The target was UPF0147 protein AF_2370.1 from Archaeoglobus fulgidus: MRSMAKKGLEEVLETLDRIIHDETVPRNVRRVASEIKEKLTTTDEVSLEAASAISVLEDISADPNLPMHVRTMIWNLTSQLERISVE

The starting binder was an antibody Fv, with heavy (HC) and light (LC) chains each numbered sequentially: VH: EVQLVQSGAEVKKPGASVKVSCKASGYTLTNAAIHWVRQAPGQGLEWIGGIIPSLGLTKYRQKFQGRVTMTADTSTSTVYMELSSLRSEDTAVYYCAREEERDDGTSSGDVLAVWGQGTLVTVSS VL: DVQVTQSPSSLSASVGDRVTITCRSSQSLLTQSGKNALSWYLHKPGKAPQLLIYEASKRASGVPDRFSGSGSGTDFTLTISSLQPEDFATYYCMQRKRLPLTFGQGTKVEIK

Predicted starting complex, target first:
């Protein structure tokens, strides 16, 4: 059963779009954000895909060479994802 | 040069709240996260949560969700952790810690490089 | 949550001894860039914890050469090559691949 947390998902997709179109974000991170967006928009299991996305994003944010402002964006995105992953 | 200075010891009764401050000196609060970690008597270190002060973005360990609130006042370079509905098992030394901030603007992935001196919170009847 | 487990829980050693502490993770701490998201801390009573090692093997600024870290994936080691009187403390590993941040239970090193 899919949660009707439609507002939460819209917030996540908006944040993903900001990341995807931000040239200060490394290309590999923008590519991962695009992949997450595609999965979230095509899945029947939004909360499961959100949990998967958190895992991928945390792996990226553990990278010591990541620009700090990008880690901040990921922190925000994973917080948004956490709210919909429990639904 | 960089220091985190915490507020003084607190004694509280069960059911009360405590708010511990952590003031950064020697630098301005940035996008680097400030984490809170506690140690109860005879126990190890336990992460409570963290805050990115510039945006007020917080993450909390699940067991504290609903009882902890972290805030930042960037004008005074201070972060706060408030823990409510205190129980005797909340007696601990509470530390704030900042992740490493490199010269090139990169993060070291939440490596806790700078620690405050600790704040003893005692919860007793 | 990612669990990290230290061994031993305590040990006694003499000044000059080589001390080895292990940390084992319930899942790999290797990141996509090939770095391990594991750090080691020293904690003395009445003092703040002090970062010793980050990325499994890199010494933090000001940390003496006698401290070294090794390992990758799930198995990590902190070594003190020649124990000094100031090294009696409790040592913790911490993982940062997943939130919540989690610490090992600690290893108390007593000098005798």
């Amino acid at each position: 059963m899919r949660s009707m947390a439609k507002k939460g998902l819209e917030e996540v997709l908006e944040t993903l779009d900001r990341i995807i179109h931000d040239e200060t974000v490394p290309r590999n991170v923008r590519r991962v954000a695009s992949e997450i967006k595609e999965k979230l928009t095509t899945t029947d299991e939004v909360s499961l895909e959100a949990a998967s996305a958190i895992s991928v994003l945390e792996d990226i944010s553990a990278d010591p060479n990541l620009p700090m402002h990008v880690r901040t964006m990921i922190w925000n995105l994973t917080s948004q994802l956490e709210r919909i992953s429990v639904e | 040069e960089v220091q985190l200075v915490q507020s003084g010891a607190e004694v509280k009764k069960p059911g009360a709240s405590v708010k511990v401050s952590c003031k950064a000196s020697g630098y301005t609060l940035t996008n680097a996260a400030i984490h809170w970690v506690r140690q109860a008597p005879g126990q190890g270190l336990e992460w409570i949560g963290g805050i990115i002060p510039s945006l007020g973005l917080t993450k909390y360990r699940q067991k504290f969700q609903g009882r902890v609130t972290m805030t930042a006042d960037t004008s005074t370079s201070t972060v706060y952790m408030e823990l409510s509905s205190l129980r005797s098992e909340d007696t601990a030394v509470y530390y704030c810690a900042r992740e490493e901030e490199r010269d090139d603007g990169t993060s070291s992935g939440d490596v806790l490089a700078v620690w405050g001196q600790g704040t003893l919170v005692t919860v007793s009847s | 949550d990612v669990q990290v487990t230290q061994s031993p829980s305590s040990l006694s050693a003499s000044v000059g001894d080589r001390v080895t502490i292990t940390c084992r993770s319930s899942q790999s701490l290797l990141t996509q860039s090939g770095k391990n998201a594991l750090s080691w801390y020293l904690h003395k009573p009445g003092k703040a914890p002090q970062l010793l090692i980050y990325e499994a093997s890199k010494r933090a600024s000001g940390v003496p050469d006698r401290f070294s870290g090794s390992g990758s994936g799930t198995d990590f080691t902190l070594t003190i090559s020649s124990l000094q009187p100031e090294d009696f403390a409790t040592y913790y590993c911490m993982q940062r691949k997943r939130l919540p941040l989690t610490f090992g239970q600690g290893t108390k090193v007593e000098i005798k």

All structures and effects described here were computed by structure prediction rather than measured.

In step 1, with serine in place of HC Thr58, the binder ended up with about the same predicted affinity. Threonine had only grazed target Trp75 and Ser79, and serine made no lasting contact, so the missing methyl group probably mattered little. The starting design remained the parent sequence.

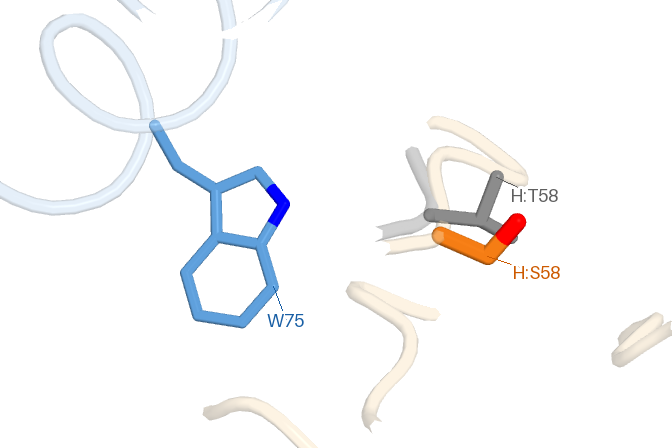
Serine (new side chain, orange) in place of HC Thr58 (old side chain, gray), with target Trp75 (blue). Here and below, any dashes link polar atoms that lie close in one sampled model; only those that persist from model to model count as bonds in the text.

Step 2, leucine in place of HC Asn31, greatly strengthened predicted binding. Asparagine had skimmed target Met68, His69 and Thr72, whereas leucine settled against Met68 and His69, suggesting that closer contact from CDR-H1 was the benefit. Elsewhere, LC Arg96 traded an unfavorable approach to target Arg71 for contact with target Ala62. This variant became the parent sequence.

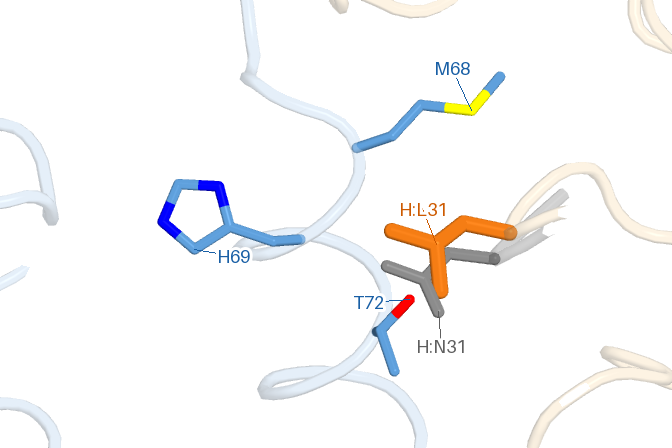
Leucine in place of HC Asn31, with target Met68, His69 and Thr72.

The step 3 variant, with isoleucine in place of HC Arg102, had lower predicted affinity than the parent sequence. The CDR-H3 arginine had hydrogen-bonded to the backbone of target Pro64, which an isoleucine side chain cannot do. A backbone bond between HC Gly105 and target Met68 also disappeared, so arginine may have helped position the loop.

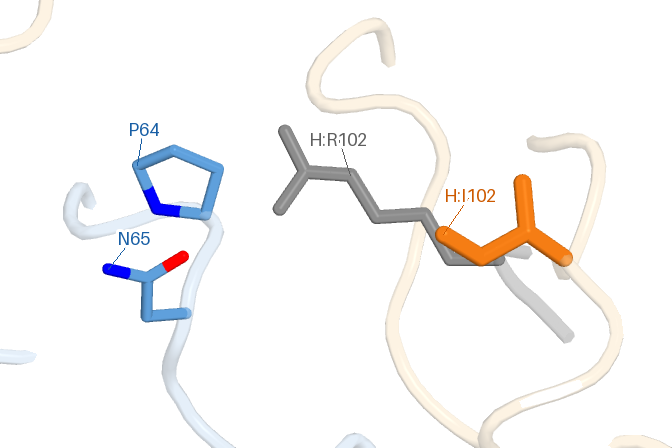
Isoleucine in place of HC Arg102, with target Pro64 and Asn65.

When the binder took on isoleucine in place of HC Thr58, asparagine in place of HC Lys59 and isoleucine in place of HC Ser107 in step 4, its predicted engagement was severely impaired. In CDR-H2, the lysine had hydrogen-bonded to target Trp75, Thr78 and Ser79 and formed a salt bridge with Glu82. The CDR-H3 serine had paired backbones with target Leu66. The variant could not be placed reliably on the target. Losing the long, charged lysine was a plausible cause, but no mutation was isolated.

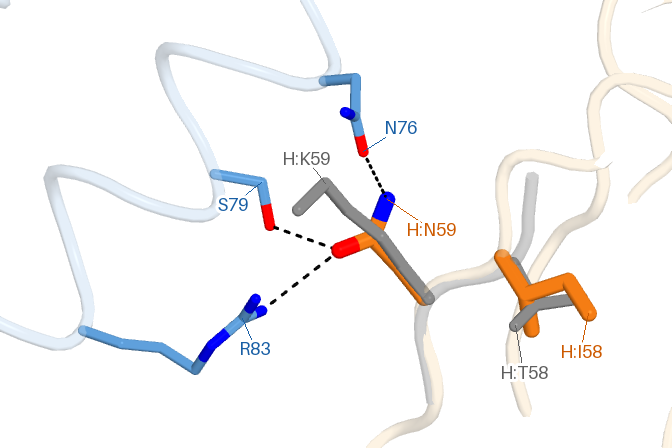
Asparagine in place of HC Lys59 and isoleucine in place of HC Thr58, with target Asn76, Ser79 and Arg83 and the old binder overlaid on the new pose.

Step 5 combined asparagine in place of HC Leu31, valine in place of LC Thr31 and leucine in place of LC Lys97. Relative to the parent sequence, computed affinity was lowered. Asparagine gave up the close fit against target Met68 and His69. In CDR-L1, valine kept contact with target Ala62 but lost Asp63, while LC position 97 stayed peripheral. The reversal of step 2 probably contributed to the decline.

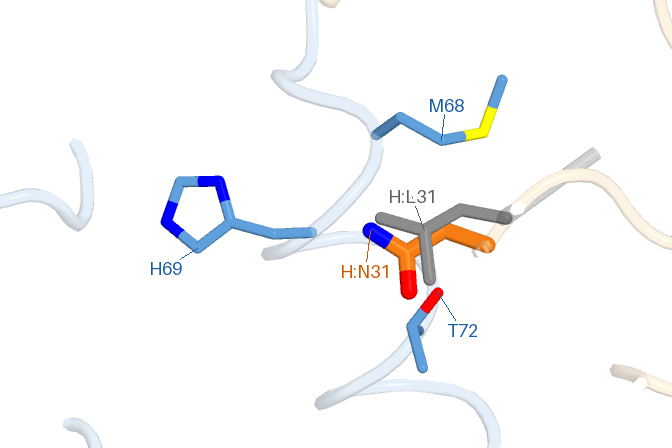
Asparagine in place of HC Leu31, with target Met68, His69 and Thr72.

In step 6, alanine in place of HC Ile51, tyrosine in place of HC Thr106 and leucine in place of LC Lys35 appeared to have little effect on modelled binding. Tyrosine extended a CDR-H3 contact with target Asn65 and Leu66 to Pro67, leucine lay against target Pro64 as lysine had, and HC position 51 remained marginal. Packing lost elsewhere may have offset any gain, and the mutations were not kept.

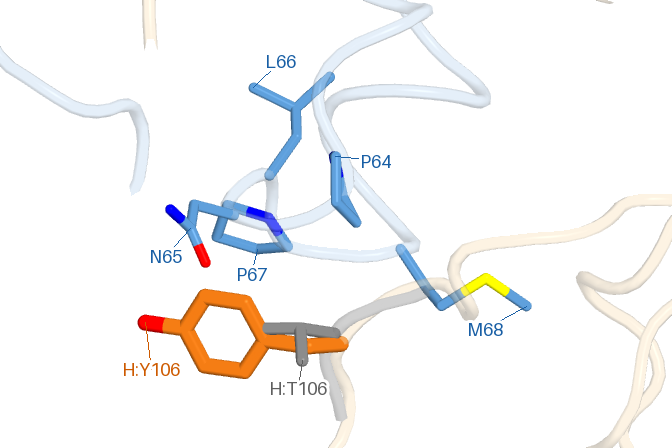
Tyrosine in place of HC Thr106, with target Pro64 through Met68.

As for step 7, phenylalanine in place of LC Leu99, the binder was predicted to bind about as well as before. The CDR-L3 leucine had brushed target Glu58 and Trp75. Phenylalanine rested against both and added a backbone hydrogen bond with Glu58, but HC Lys59 lost its bond to target Ser79. The new contacts brought no net advantage, and leucine stayed.

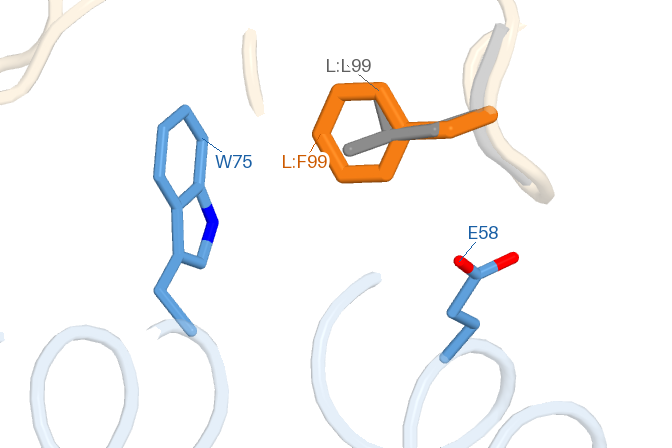
Phenylalanine in place of LC Leu99, with target Glu58 and Trp75.

Step 8 put phenylalanine in place of HC Leu29, glutamate in place of HC Leu55 and tyrosine in place of HC Asp110, strengthening predicted binding. The CDR-H3 aspartate had lacked a stable partner, whereas tyrosine, with its ring and hydroxyl, both packed against and hydrogen-bonded to target Trp75. HC position 29 stayed out of contact, and glutamate loosened the hold on target Thr72. Tyrosine offered the most visible explanation, but its share could not be separated. All three mutations entered the parent sequence.

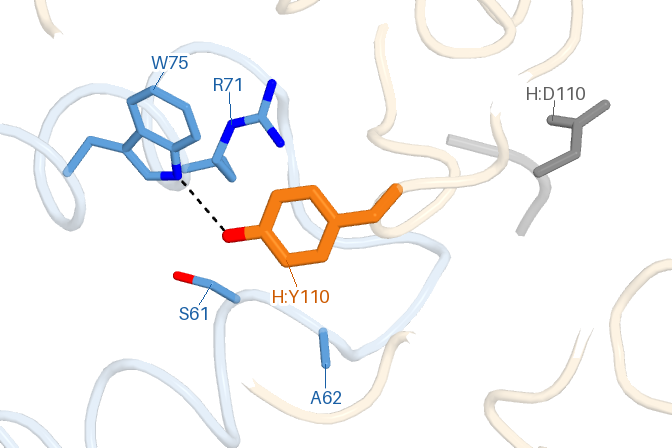
Tyrosine in place of HC Asp110, with target Ser61, Ala62, Arg71 and Trp75 and the old binder overlaid on the new pose.

The step 9 variant carried tyrosine in place of HC Leu31, leucine in place of HC Gly109 and tyrosine in place of LC Arg98, and its predicted affinity was far lower. HC position 31 kept its contacts, and the new leucine reached target Pro64. In CDR-L3, however, arginine's salt bridge with target Asp59 and hydrogen bond to Ser55 vanished. An uncharged tyrosine cannot replace that ion pair, making it a likely, though unproven, cause.

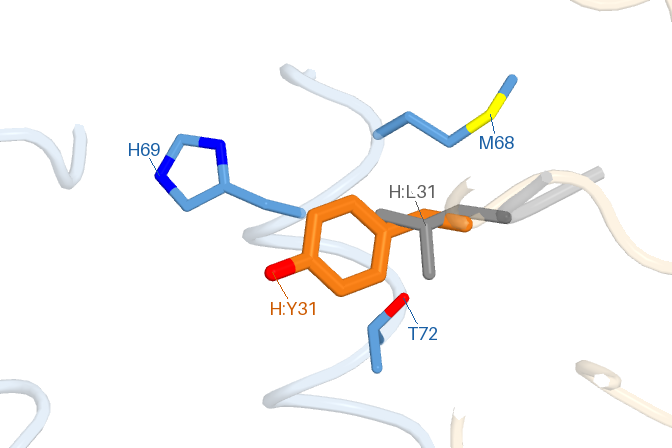
Tyrosine in place of HC Leu31, with target Met68, His69 and Thr72.

When the binder took on methionine in place of HC Gly109 in step 10, its predicted engagement was preserved. Glycine had lightly touched target Ser61 and Ala62, while methionine reached Met68 and Arg71. Nearby, HC Gly105 and HC Thr106 lost contacts, suggesting that CDR-H3 accommodated the bulk at a price. Glycine was retained.

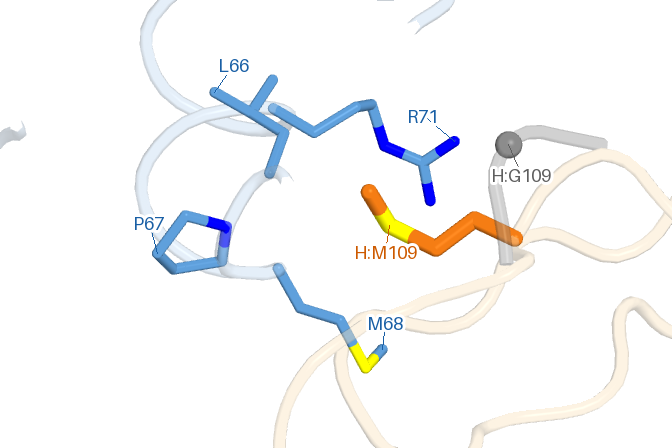
Methionine in place of HC Gly109, with target Leu66, Pro67, Met68 and Arg71 and the old binder overlaid on the new pose.

Step 11 introduced aspartate in place of HC Glu99. Relative to the parent sequence, computed affinity was lowered. Either acid formed a salt bridge from CDR-H3 to target Arg71, but with aspartate, LC Thr31 and LC Ser33 lost contacts with target Asp63. Maintaining the bridge with a shorter side chain may have shifted the fit elsewhere.

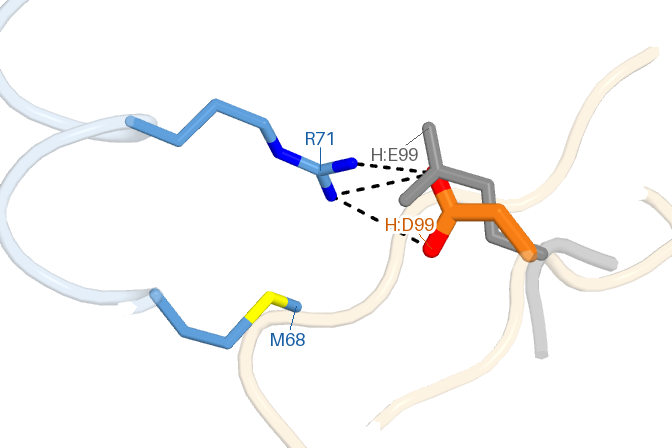
Aspartate in place of HC Glu99, with target Met68 and Arg71.

In step 12, aspartate in place of HC Leu31 appeared to leave modelled binding about the same. Leucine by now lay against target Met68, His69 and Thr72. Aspartate kept the Met68 contact and a backbone hydrogen bond with target Arg71, and added a hydrogen bond to Thr72. Polar contact apparently compensated for lost packing, but leucine stayed.

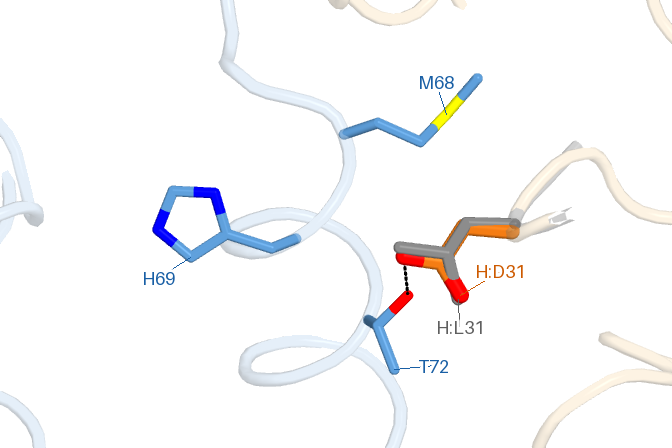
Aspartate in place of HC Leu31, with target Met68, His69 and Thr72.

With leucine in place of HC Ala32 in step 13, the binder ended up slightly weaker in the prediction. The CDR-H1 alanine had scarcely reached target Met68 and Arg71. Leucine pressed against Met68, while HC Leu57 lost its packing on target Trp75. The contacts did not clearly explain the small decline.

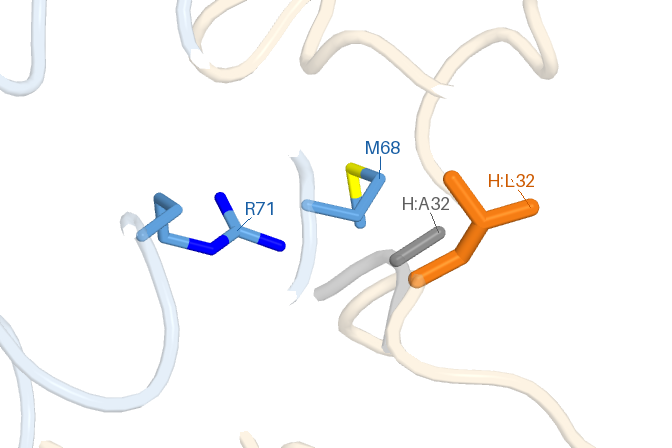
Leucine in place of HC Ala32, with target Met68 and Arg71.

Step 14, glutamate in place of HC Leu31, left predicted binding essentially as it was. Glutamate preserved the packing against target Met68 and His69 and, like aspartate, hydrogen-bonded to Thr72. The position thus seemed to need close contact more than a strictly hydrophobic side chain. The parent sequence was unchanged.

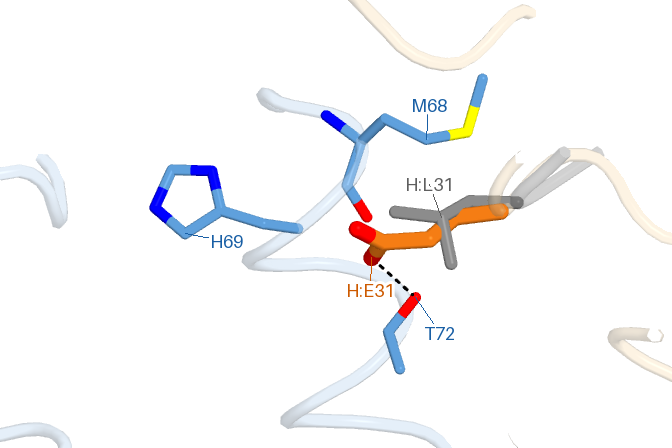
Glutamate in place of HC Leu31, with target Met68, His69 and Thr72.

The step 15 variant, with serine in place of LC Arg96, had predicted affinity similar to that of the parent sequence. The CDR-L3 arginine's hydrogen bond to the backbone of target Ala62 was lost, but HC Tyr110 gained contacts with target Ser61, Ala62 and Arg71, perhaps in compensation. Serine was not adopted.

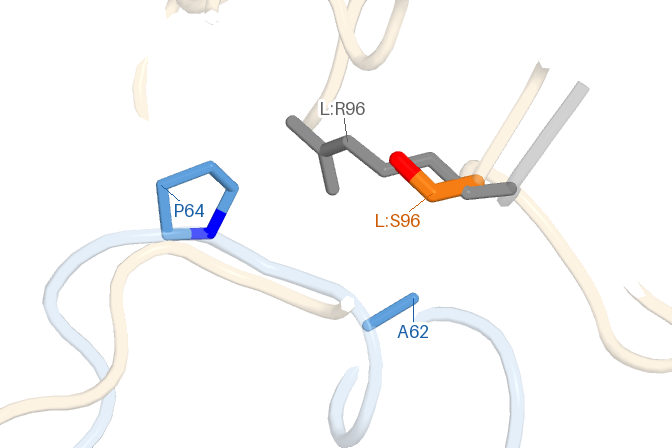
Serine in place of LC Arg96, with target Ala62 and Pro64.

When the binder took on methionine in place of LC Arg96 in step 16, its predicted engagement was slightly enhanced. Methionine also gave up the bond to target Ala62, while LC Thr31 gained packing against target Pro64. Since serine had brought no gain, removing the charge seemed an insufficient explanation, and the benefit may have been indirect. The mutation was kept.

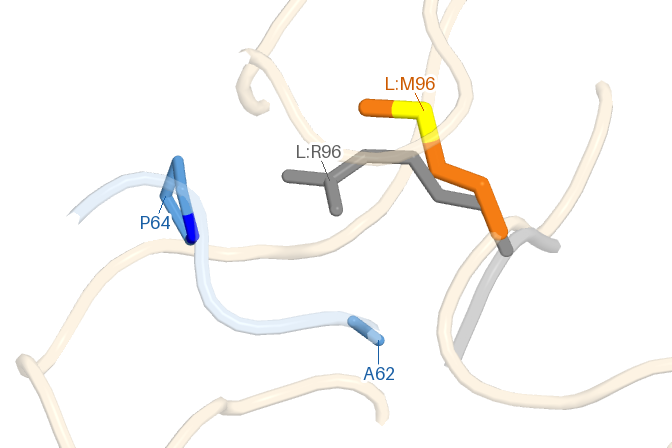
Methionine in place of LC Arg96, with target Ala62 and Pro64.

The best design, predicted to bind far better than the start, carried HC Phe29, Leu31, Glu55 and Tyr110 together with LC Met96: VH: EVQLVQSGAEVKKPGASVKVSCKASGYTFTLAAIHWVRQAPGQGLEWIGGIIPSEGLTKYRQKFQGRVTMTADTSTSTVYMELSSLRSEDTAVYYCAREEERDDGTSSGYVLAVWGQGTLVTVSS VL: DVQVTQSPSSLSASVGDRVTITCRSSQSLLTQSGKNALSWYLHKPGKAPQLLIYEASKRASGVPDRFSGSGSGTDFTLTISSLQPEDFATYYCMQMKRLPLTFGQGTKVEIK

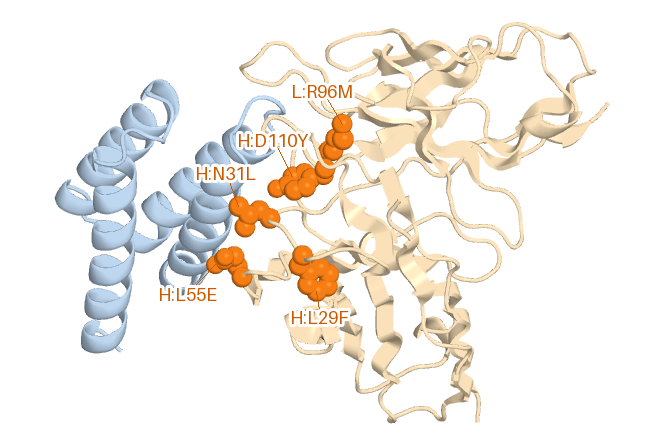
The final complex, with the target pale blue, the binder pale orange and side chains that differ from the start as orange spheres.

Overall, the predictions favored close packing on the target's helical surface around Met68, Thr72 and Trp75. At HC position 31, leucine clearly outperformed asparagine, and either acid later matched leucine. Target Trp75 was surrounded by hydrophobic and aromatic side chains: HC Ala33, Ile52, Leu57 and Tyr110, and LC Leu99. The favored designs also paired charges, with HC Lys59 facing target Glu82, HC Glu99 facing target Arg71 and LC Arg98 facing target Asp59. They held the target's Asp63 to Leu66 loop through HC Arg102, the CDR-H3 backbone and CDR-L1.

The predictions argued against shortening HC Glu99, putting isoleucine in place of HC Arg102 and, mildly, enlarging HC Ala32. They also cautioned against replacing HC Lys59 or LC Arg98, though only on the evidence of combined mutations. Extra bulk tended to bring no predicted gain when its new contacts came at the expense of existing ones.